# Tuning a nanobody against Bartonella single-stranded DNA-binding protein

The target is the single-stranded DNA-binding protein of Bartonella.

Target sequence: MLNKVMLIGYLGDDPESKTMTSGAEVVNFRMATFESYMNKNTHQKVEKTEWHSVVVFNPHFAKIALQYLHKGSKVYIEGKLQTRKWQDKNGHDRYTTEIVLPQYKGELHLLDAKKEQSASSSSVTSQSYAIASGADDYGISAHDSMPF

Starting nanobody, numbered sequentially along the chain rather than by an antibody scheme: EVQLVESGGGVVQPGGSLRLSCAASGFTITEYIMYWYRQAAGIERELIASIFGNGGTFYVDSVKGRFTISRDNSENTMYLQMNSLRAEDTGLYYCARDRGPIRNIILSANGAGIYWGQGTLVTVSS

Co-folded model of the target and the binder:
Amino acid sequence: MLNKVMLIGYLGDDPESKTMTSGAEVVNFRMATFESYMNKNTHQKVEKTEWHSVVVFNPHFAKIALQYLHKGSKVYIEGKLQTRKWQDKNGHDRYTTEIVLPQYKGELHLLDAKKEQSASSSSVTSQSYAIASGADDYGISAHDSMPF
Amino acid sequence: EVQLVESGGGVVQPGGSLRLSCAASGFTITEYIMYWYRQAAGIERELIASIFGNGGTFYVDSVKGRFTISRDNSENTMYLQMNSLRAEDTGLYYCARDRGPIRNIILSANGAGIYWGQGTLVTVSS
């Protein structure tokens, strides 16, 4: 059986950690993937955004995600698709689909480690020269100024 | 030309201590995530500790509280201080560097693309 998801996209907010009942720390974040095209009739750029919920169970990856990923960070991930059922406070069944990076599988590549924002500098050392050279090592150009 | 040279391994009694060193050349250790892995006979290499460019650290549960990863940036050298050693700590200890620099960290669960040293042997026996 094959269940593999591969995404390149941008974080919508800083990653958040939570502690499982087992005591394990996991990290989650939402990431966006974009596409755009020109509407031939209106000559307007149309942008489509898909949001993906990512859960990192690998404790080493989770720690690195907390240290280096921020809102707007560019990542490549490989994981598996998983849908979990839960009940809201009204007793209704709810389903959430997530991309899971399991403890012994998965990939997490930080592609656009731009300058760390100084707003959090009291707890994180800024790595400005590393951020300035972006993701160009892979020949991937970050289109960083998409204004949407 | 990237080189990682481990040293400091040896034979030690249970409860004893060792300090491993990893001399790095061909790159600056603060620009990458650096790792210590170990390999017991007949077992796959396992990550035991890492140190990030900003000085943050990670330890697996089996060594947390007993091992300390550190570095001397002026010497371009990483260390592993191992205290309260146990028989299960016996193995070949590898220094390793992430494939990507801090601006492009590459994490693979199977360790693909990591640069490895040759290893230094640690034997814990009574």

Every structure and outcome here is computed, so treat each as a plausible guess rather than a measurement.

## The target helix and its surroundings

Round 1 pairs two swaps, F52D+N104L. In the starting design, binder F52 in CDR2 rests against K63, I64, Q67 and Y68 of a target helix, while binder N104 in CDR3 touches target Y138. The variant ranks lower, and the starting design remains the current lead. No reliable pose emerges, so there are no new contacts to read. Burying a charged aspartate where a ring used to sit could be costly, but this round cannot separate the two swaps.

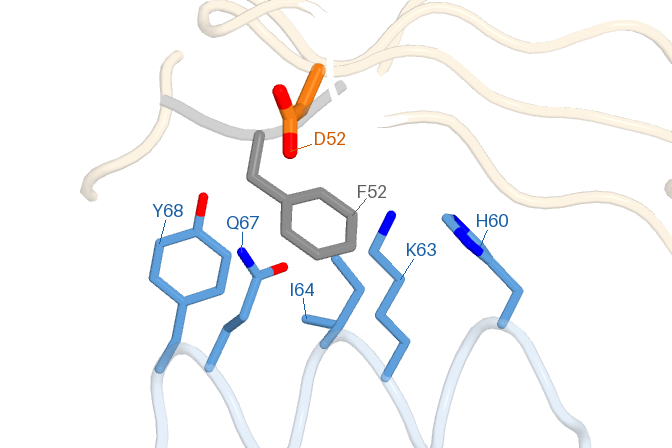
F52D, with the old side chain in gray, the new one in orange, and target H60, K63, I64, Q67 and Y68 in blue. The close-ups each come from a single predicted structure, whose polar contacts are dashed; the text goes by what most predictions agree on, which may be fewer bonds.

Round 2 changes that same helix-facing ring alone, with F52L. It comes out behind in the prediction, and its placement is uncertain. Leucine is still hydrophobic, which suggests that this stretch of helix also needs the breadth of a flat aromatic ring.

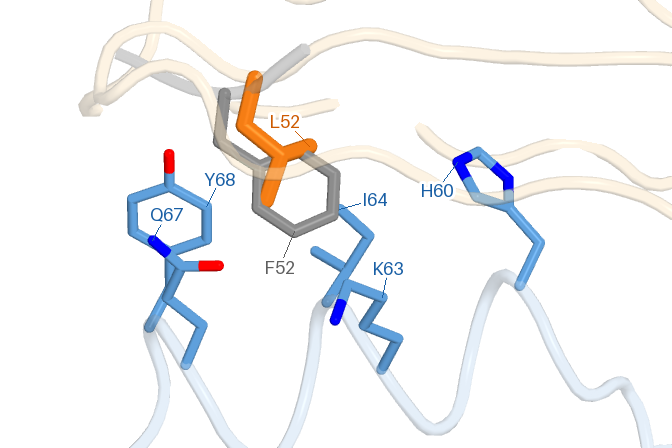
F52L beside target H60, K63, I64, Q67 and Y68.

Round 3 tries L107I in CDR3. Binder L107 nestles against target F61, I64 and L108, and forms a backbone-to-backbone hydrogen bond with the last of these. The swap ranks lower, with no dependable pose. Isoleucine matches leucine in size but branches nearer the backbone, so shape is the likely problem.

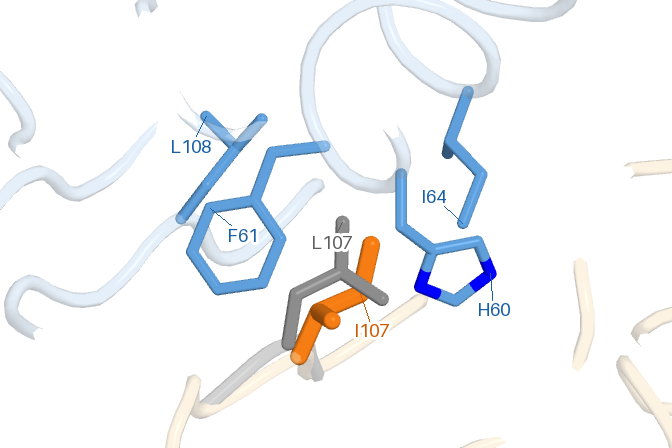
L107I laid onto the earlier design's pose, with target H60, F61, I64 and L108.

Round 4 makes S50T in CDR2, where binder S50 sits against target H60 and hydrogen-bonds to it. The variant falls behind the current lead and cannot be placed with confidence. Threonine keeps the hydroxyl but adds a methyl group, which may crowd a histidine already flanked by binder Y35 and L47.

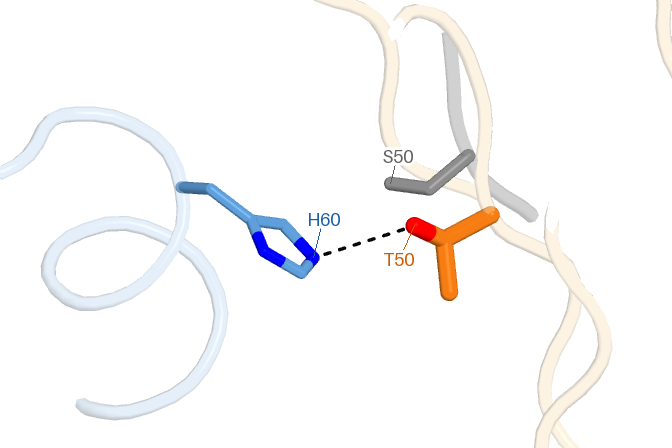
S50T next to target H60.

Round 5 combines G53R+L107I. Binder G53 only grazes target Y68, while binder L107 lies against target F61, I64 and L108. The pair ranks far lower and yields no trustworthy contacts. Since L107I alone costs less, the bulky arginine probably adds to the loss, at least in this combination.

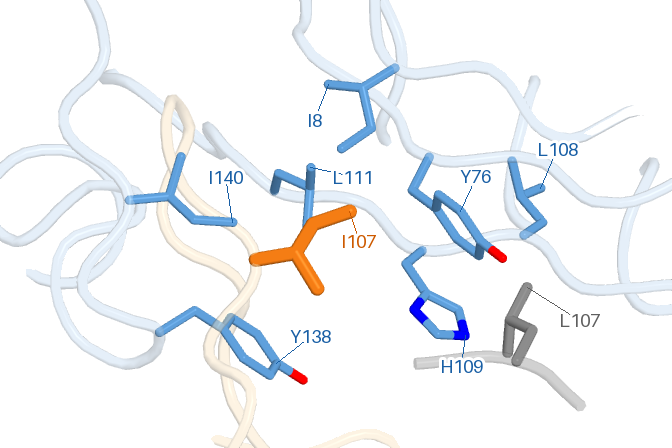
L107I from the paired variant, laid onto the earlier design's pose, with target I8, Y76, L108, H109, L111, Y138 and I140.

## CDR2 at the start of the helix

Round 6 introduces F58Y. The ring of binder F58 covers target P59, H60 and K63. Tyrosine comes out behind in the prediction, and the pose is unresolved. The only addition is a hydroxyl, which may lack room or a hydrogen-bonding partner here.

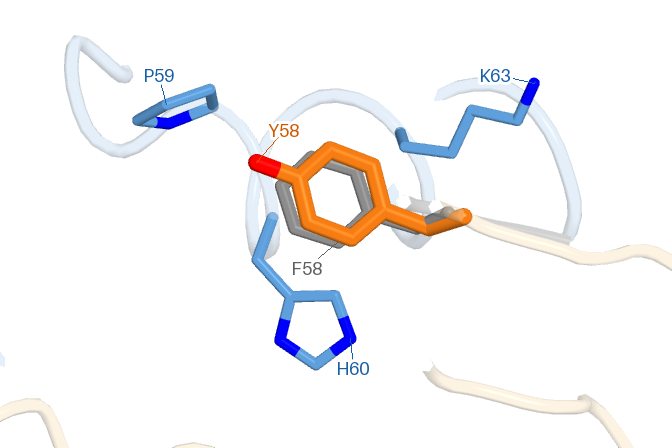
F58Y with target P59, H60 and K63.

Round 7 offers the same target patch a branched aliphatic side chain, through F58I. This ranks lower, without a settled pose. Aromatic rings often stack well against proline and histidine, and isoleucine presumably cannot supply that flat face.

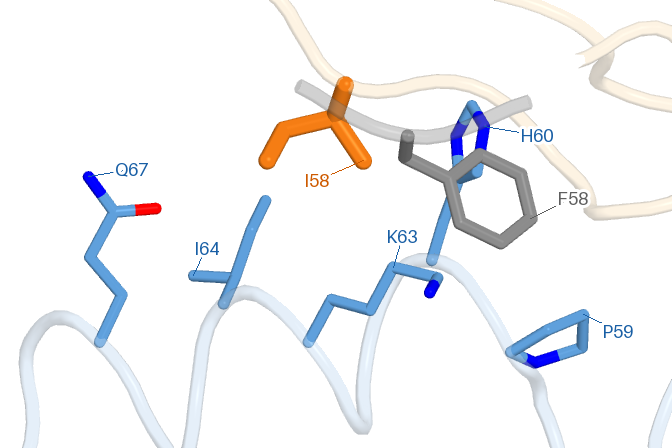
F58I near target P59, H60, K63, I64 and Q67.

Round 8, F58Q, replaces the ring over target P59, H60 and K63 with a flexible amide. The prediction puts it far behind and gives no clear placement. Glutamine gives up both the ring and its hydrophobic character, which may explain a larger loss than with tyrosine or isoleucine.

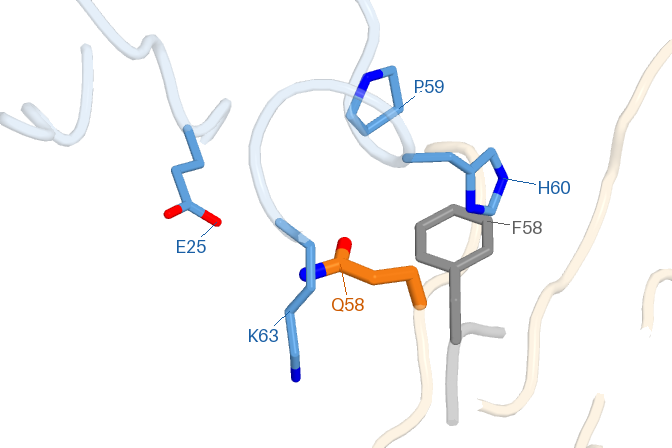
F58Q with target E25, P59, H60 and K63.

## CDR2 and CDR3 along the helix and strand

Round 9 tests I105L in CDR3. Binder I105 touches target I64 and Y68 on the helix and L110 on a neighbouring strand, and its backbone hydrogen-bonds to that of L110. The variant ranks about level with the current lead and is not kept. The pose shifts, and leucine retains the backbone bond but loses the steady side-chain packing. These contacts do not explain why the loss costs so little.

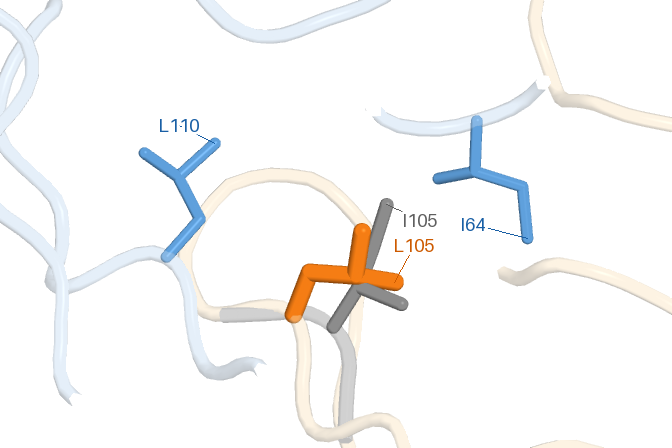
I105L with target I64 and L110, the old binder laid onto the new pose.

Round 10 makes N54V in CDR2, where binder N54 hydrogen-bonds to target Q67. The result is roughly a tie, so the starting design stays. Valine finds no lasting contact, the pose moves, and binder F52 loses its hold on target K63. The bond to target Q67 seems dispensable, perhaps because water can satisfy that amide equally well.

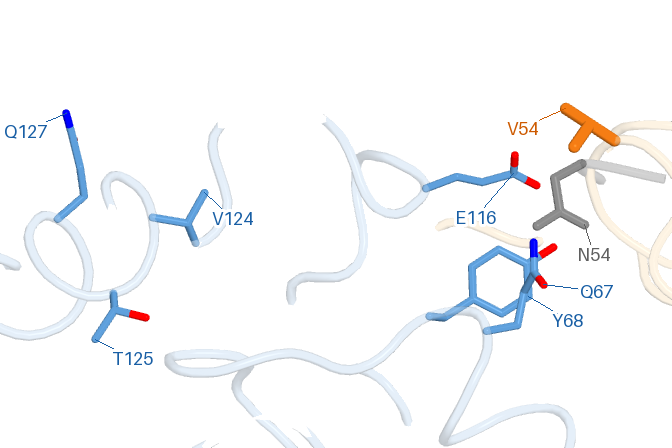
N54V with target Q67, Y68, E116, V124, T125 and Q127.

Round 11 brings R103A to CDR3, where binder R103 only brushes target L110, D112 and A113. Alanine ranks lower, and its pose is unreliable. Such light contacts do not account for the drop, although a longer polar side chain may suit this part of the loop.

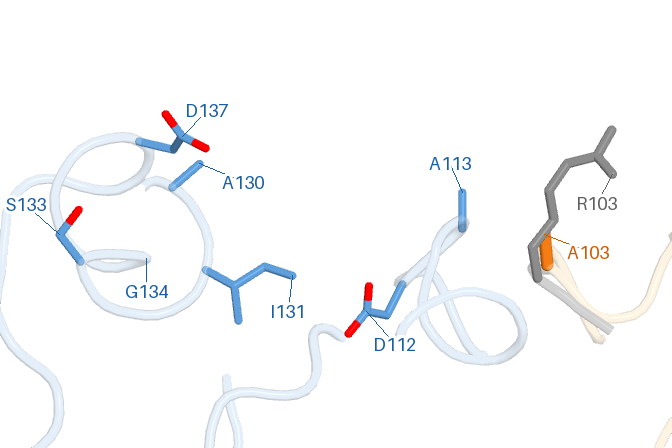
R103A with target D112, A113, A130, I131, S133, G134 and D137.

Round 12 returns to the binder ring over target P59, H60 and K63, with F58R. It comes out far behind in the prediction, with no convincing pose. Like glutamine, arginine puts a flexible polar group where a hydrophobic ring seems preferred. Its positive charge may also be unwelcome beside target K63.

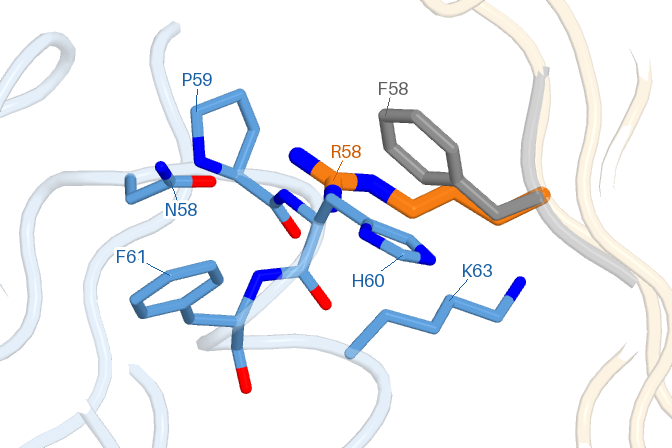
F58R laid onto the earlier design's pose, with target N58, P59, H60, F61 and K63.

## CDR3, CDR1 and the target strand

Round 13 tries N104M, at the binder residue that leans on target Y138. The variant ranks lower and leaves the binding geometry in doubt. Both this swap and N104L in round 1 exchange a small polar amide for a hydrophobic group. The amide may therefore be useful, though only this round isolates the change.

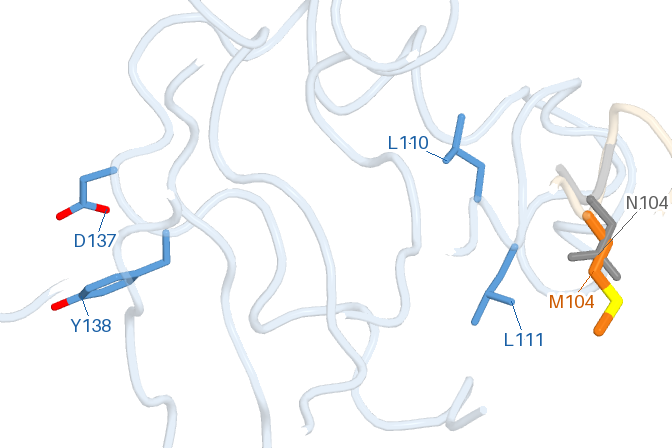
N104M with target L110, L111, D137 and Y138.

Round 14 makes R103Q, at the arginine that skims target L110, D112 and A113. It ranks higher and becomes the current lead. Glutamine touches the same residues just as lightly, and also grazes target L111, so the contacts reveal little. Given the loss with alanine, one reading is that the position benefits from a fairly long polar side chain but has no need of a positive charge.

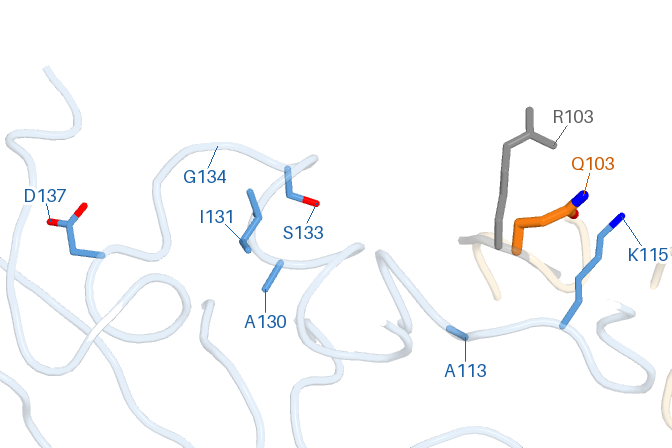
R103Q with target A113, K115, A130, I131, S133, G134 and D137.

Round 15 adds I33L+I106R to the design carrying R103Q. Binder I33 in CDR1 contacts target I64, and binder I106 in CDR3 lies against target H109. The pair comes out far ahead in the prediction, and both swaps join the current lead. Each new residue keeps its predecessor's partner, while binder N104 gains a hydrogen bond to the backbone of target L110. Leucine may fit the helix better, and arginine can lay its hydrocarbon stem along the histidine while its charge reaches water. Either swap, or both, could be responsible.

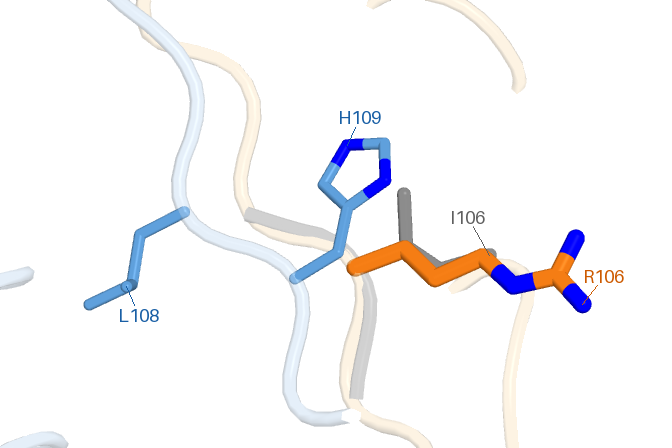
I106R beside target L108 and H109.

Round 16 tests N104G, at the asparagine now bonded to the backbone of target L110. The variant ranks far lower, has no credible pose and is dropped. Glycine has no side chain to make that bond, and it may loosen the loop as well. Together with the methionine result, this suggests that a compact polar group helps hold CDR3 in place.

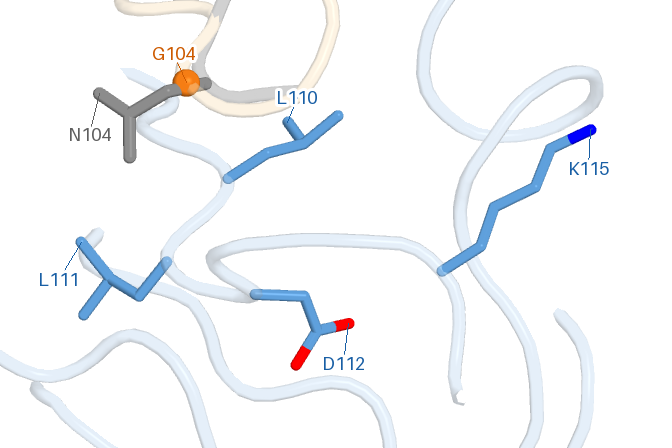
N104G with target L110, L111, D112 and K115.

Round 17 makes I105Q. In the current lead, binder I105 presses against target Y68 and L110 and keeps its backbone bond to the latter. Glutamine lands far behind in the prediction and is not kept. Its placement is uncertain, but the tolerance of leucine in round 9 suggests that hydrophobic character matters more here than exact shape.

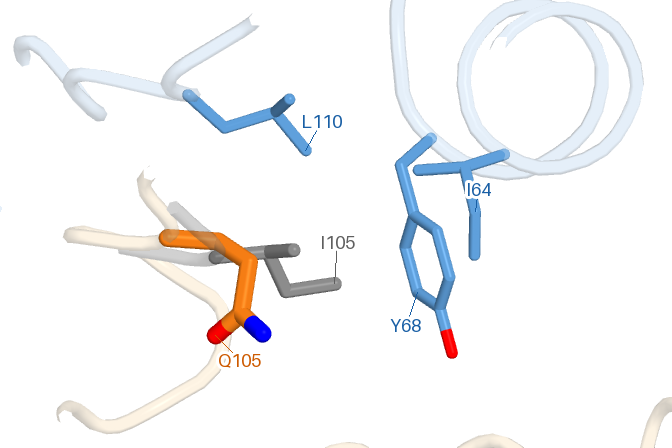
I105Q laid onto the earlier design's pose, with target I64, Y68 and L110.

Round 18 introduces D98N near the base of CDR3, where binder D98 has no persistent contact with the target. The swap ranks higher and is carried forward. Asparagine makes no stable contact either, and binder R99 loses a salt bridge to target E107. The contacts do not explain the gain, though removing a negative charge might alter the shape the loop prefers.

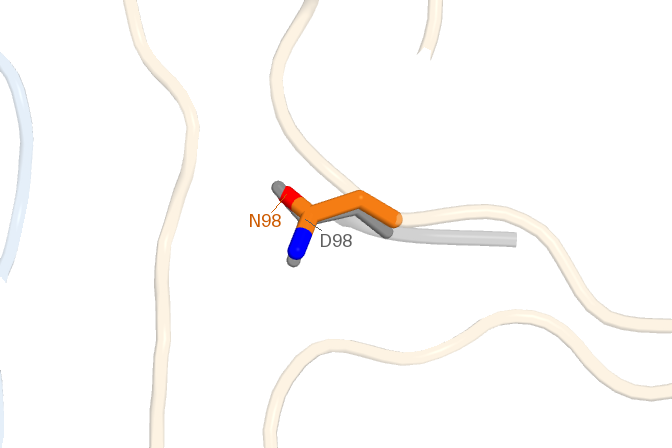
D98N, with no target residue close enough to be drawn.

## The whole interface

The best design overall carries I33L+D98N+R103Q+I106R. It ranks far higher than the starting design, and its predicted interface is moderately confident.

Final sequence: EVQLVESGGGVVQPGGSLRLSCAASGFTITEYLMYWYRQAAGIERELIASIFGNGGTFYVDSVKGRFTISRDNSENTMYLQMNSLRAEDTGLYYCARNRGPIQNIRLSANGAGIYWGQGTLVTVSS

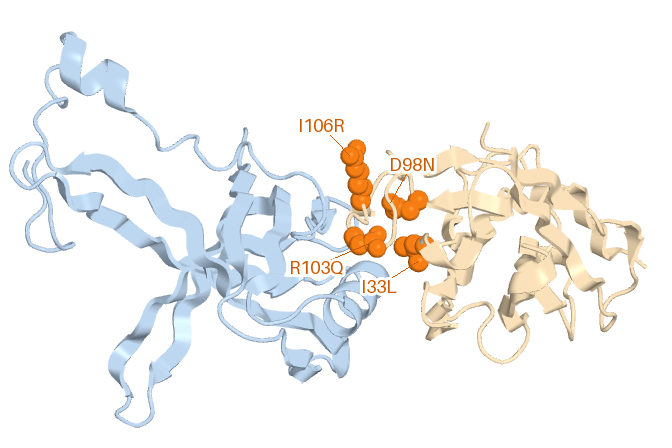
The whole final complex, with the target in pale blue, the binder in pale orange, and the side chains that differ from the start as orange spheres.

The predictions favor a binder that covers the target helix with well-fitted hydrophobic side chains. Binder F58 sits over target P59, H60 and K63, and binder F52 over target K63, I64 and Y68, with phenylalanine ahead of every alternative tried at either position. A small serine at binder position 50 suits target H60, while leucine at binder position 107 bridges the helix and the strand.

Along that strand, the modelled CDR3 is held by backbone hydrogen bonds, from binder Q103, I105, L107 and A109 to target D112, L110, L108 and G106 respectively. On the binder, the predictions favor glutamine at 103, asparagine at 104 and a hydrophobic side chain at 105. They also favor binder L33 and R106 taken together, and asparagine at 98 for reasons that remain unclear.

The binder changes to avoid, by these predictions, are above all flexible polar or charged residues at 58, glycine at 104, glutamine at 105 and the pair G53R+L107I. Even conservative swaps such as S50T, F58Y and L107I rank lower, so at those positions this target appears to want a particular shape as well as suitable chemistry.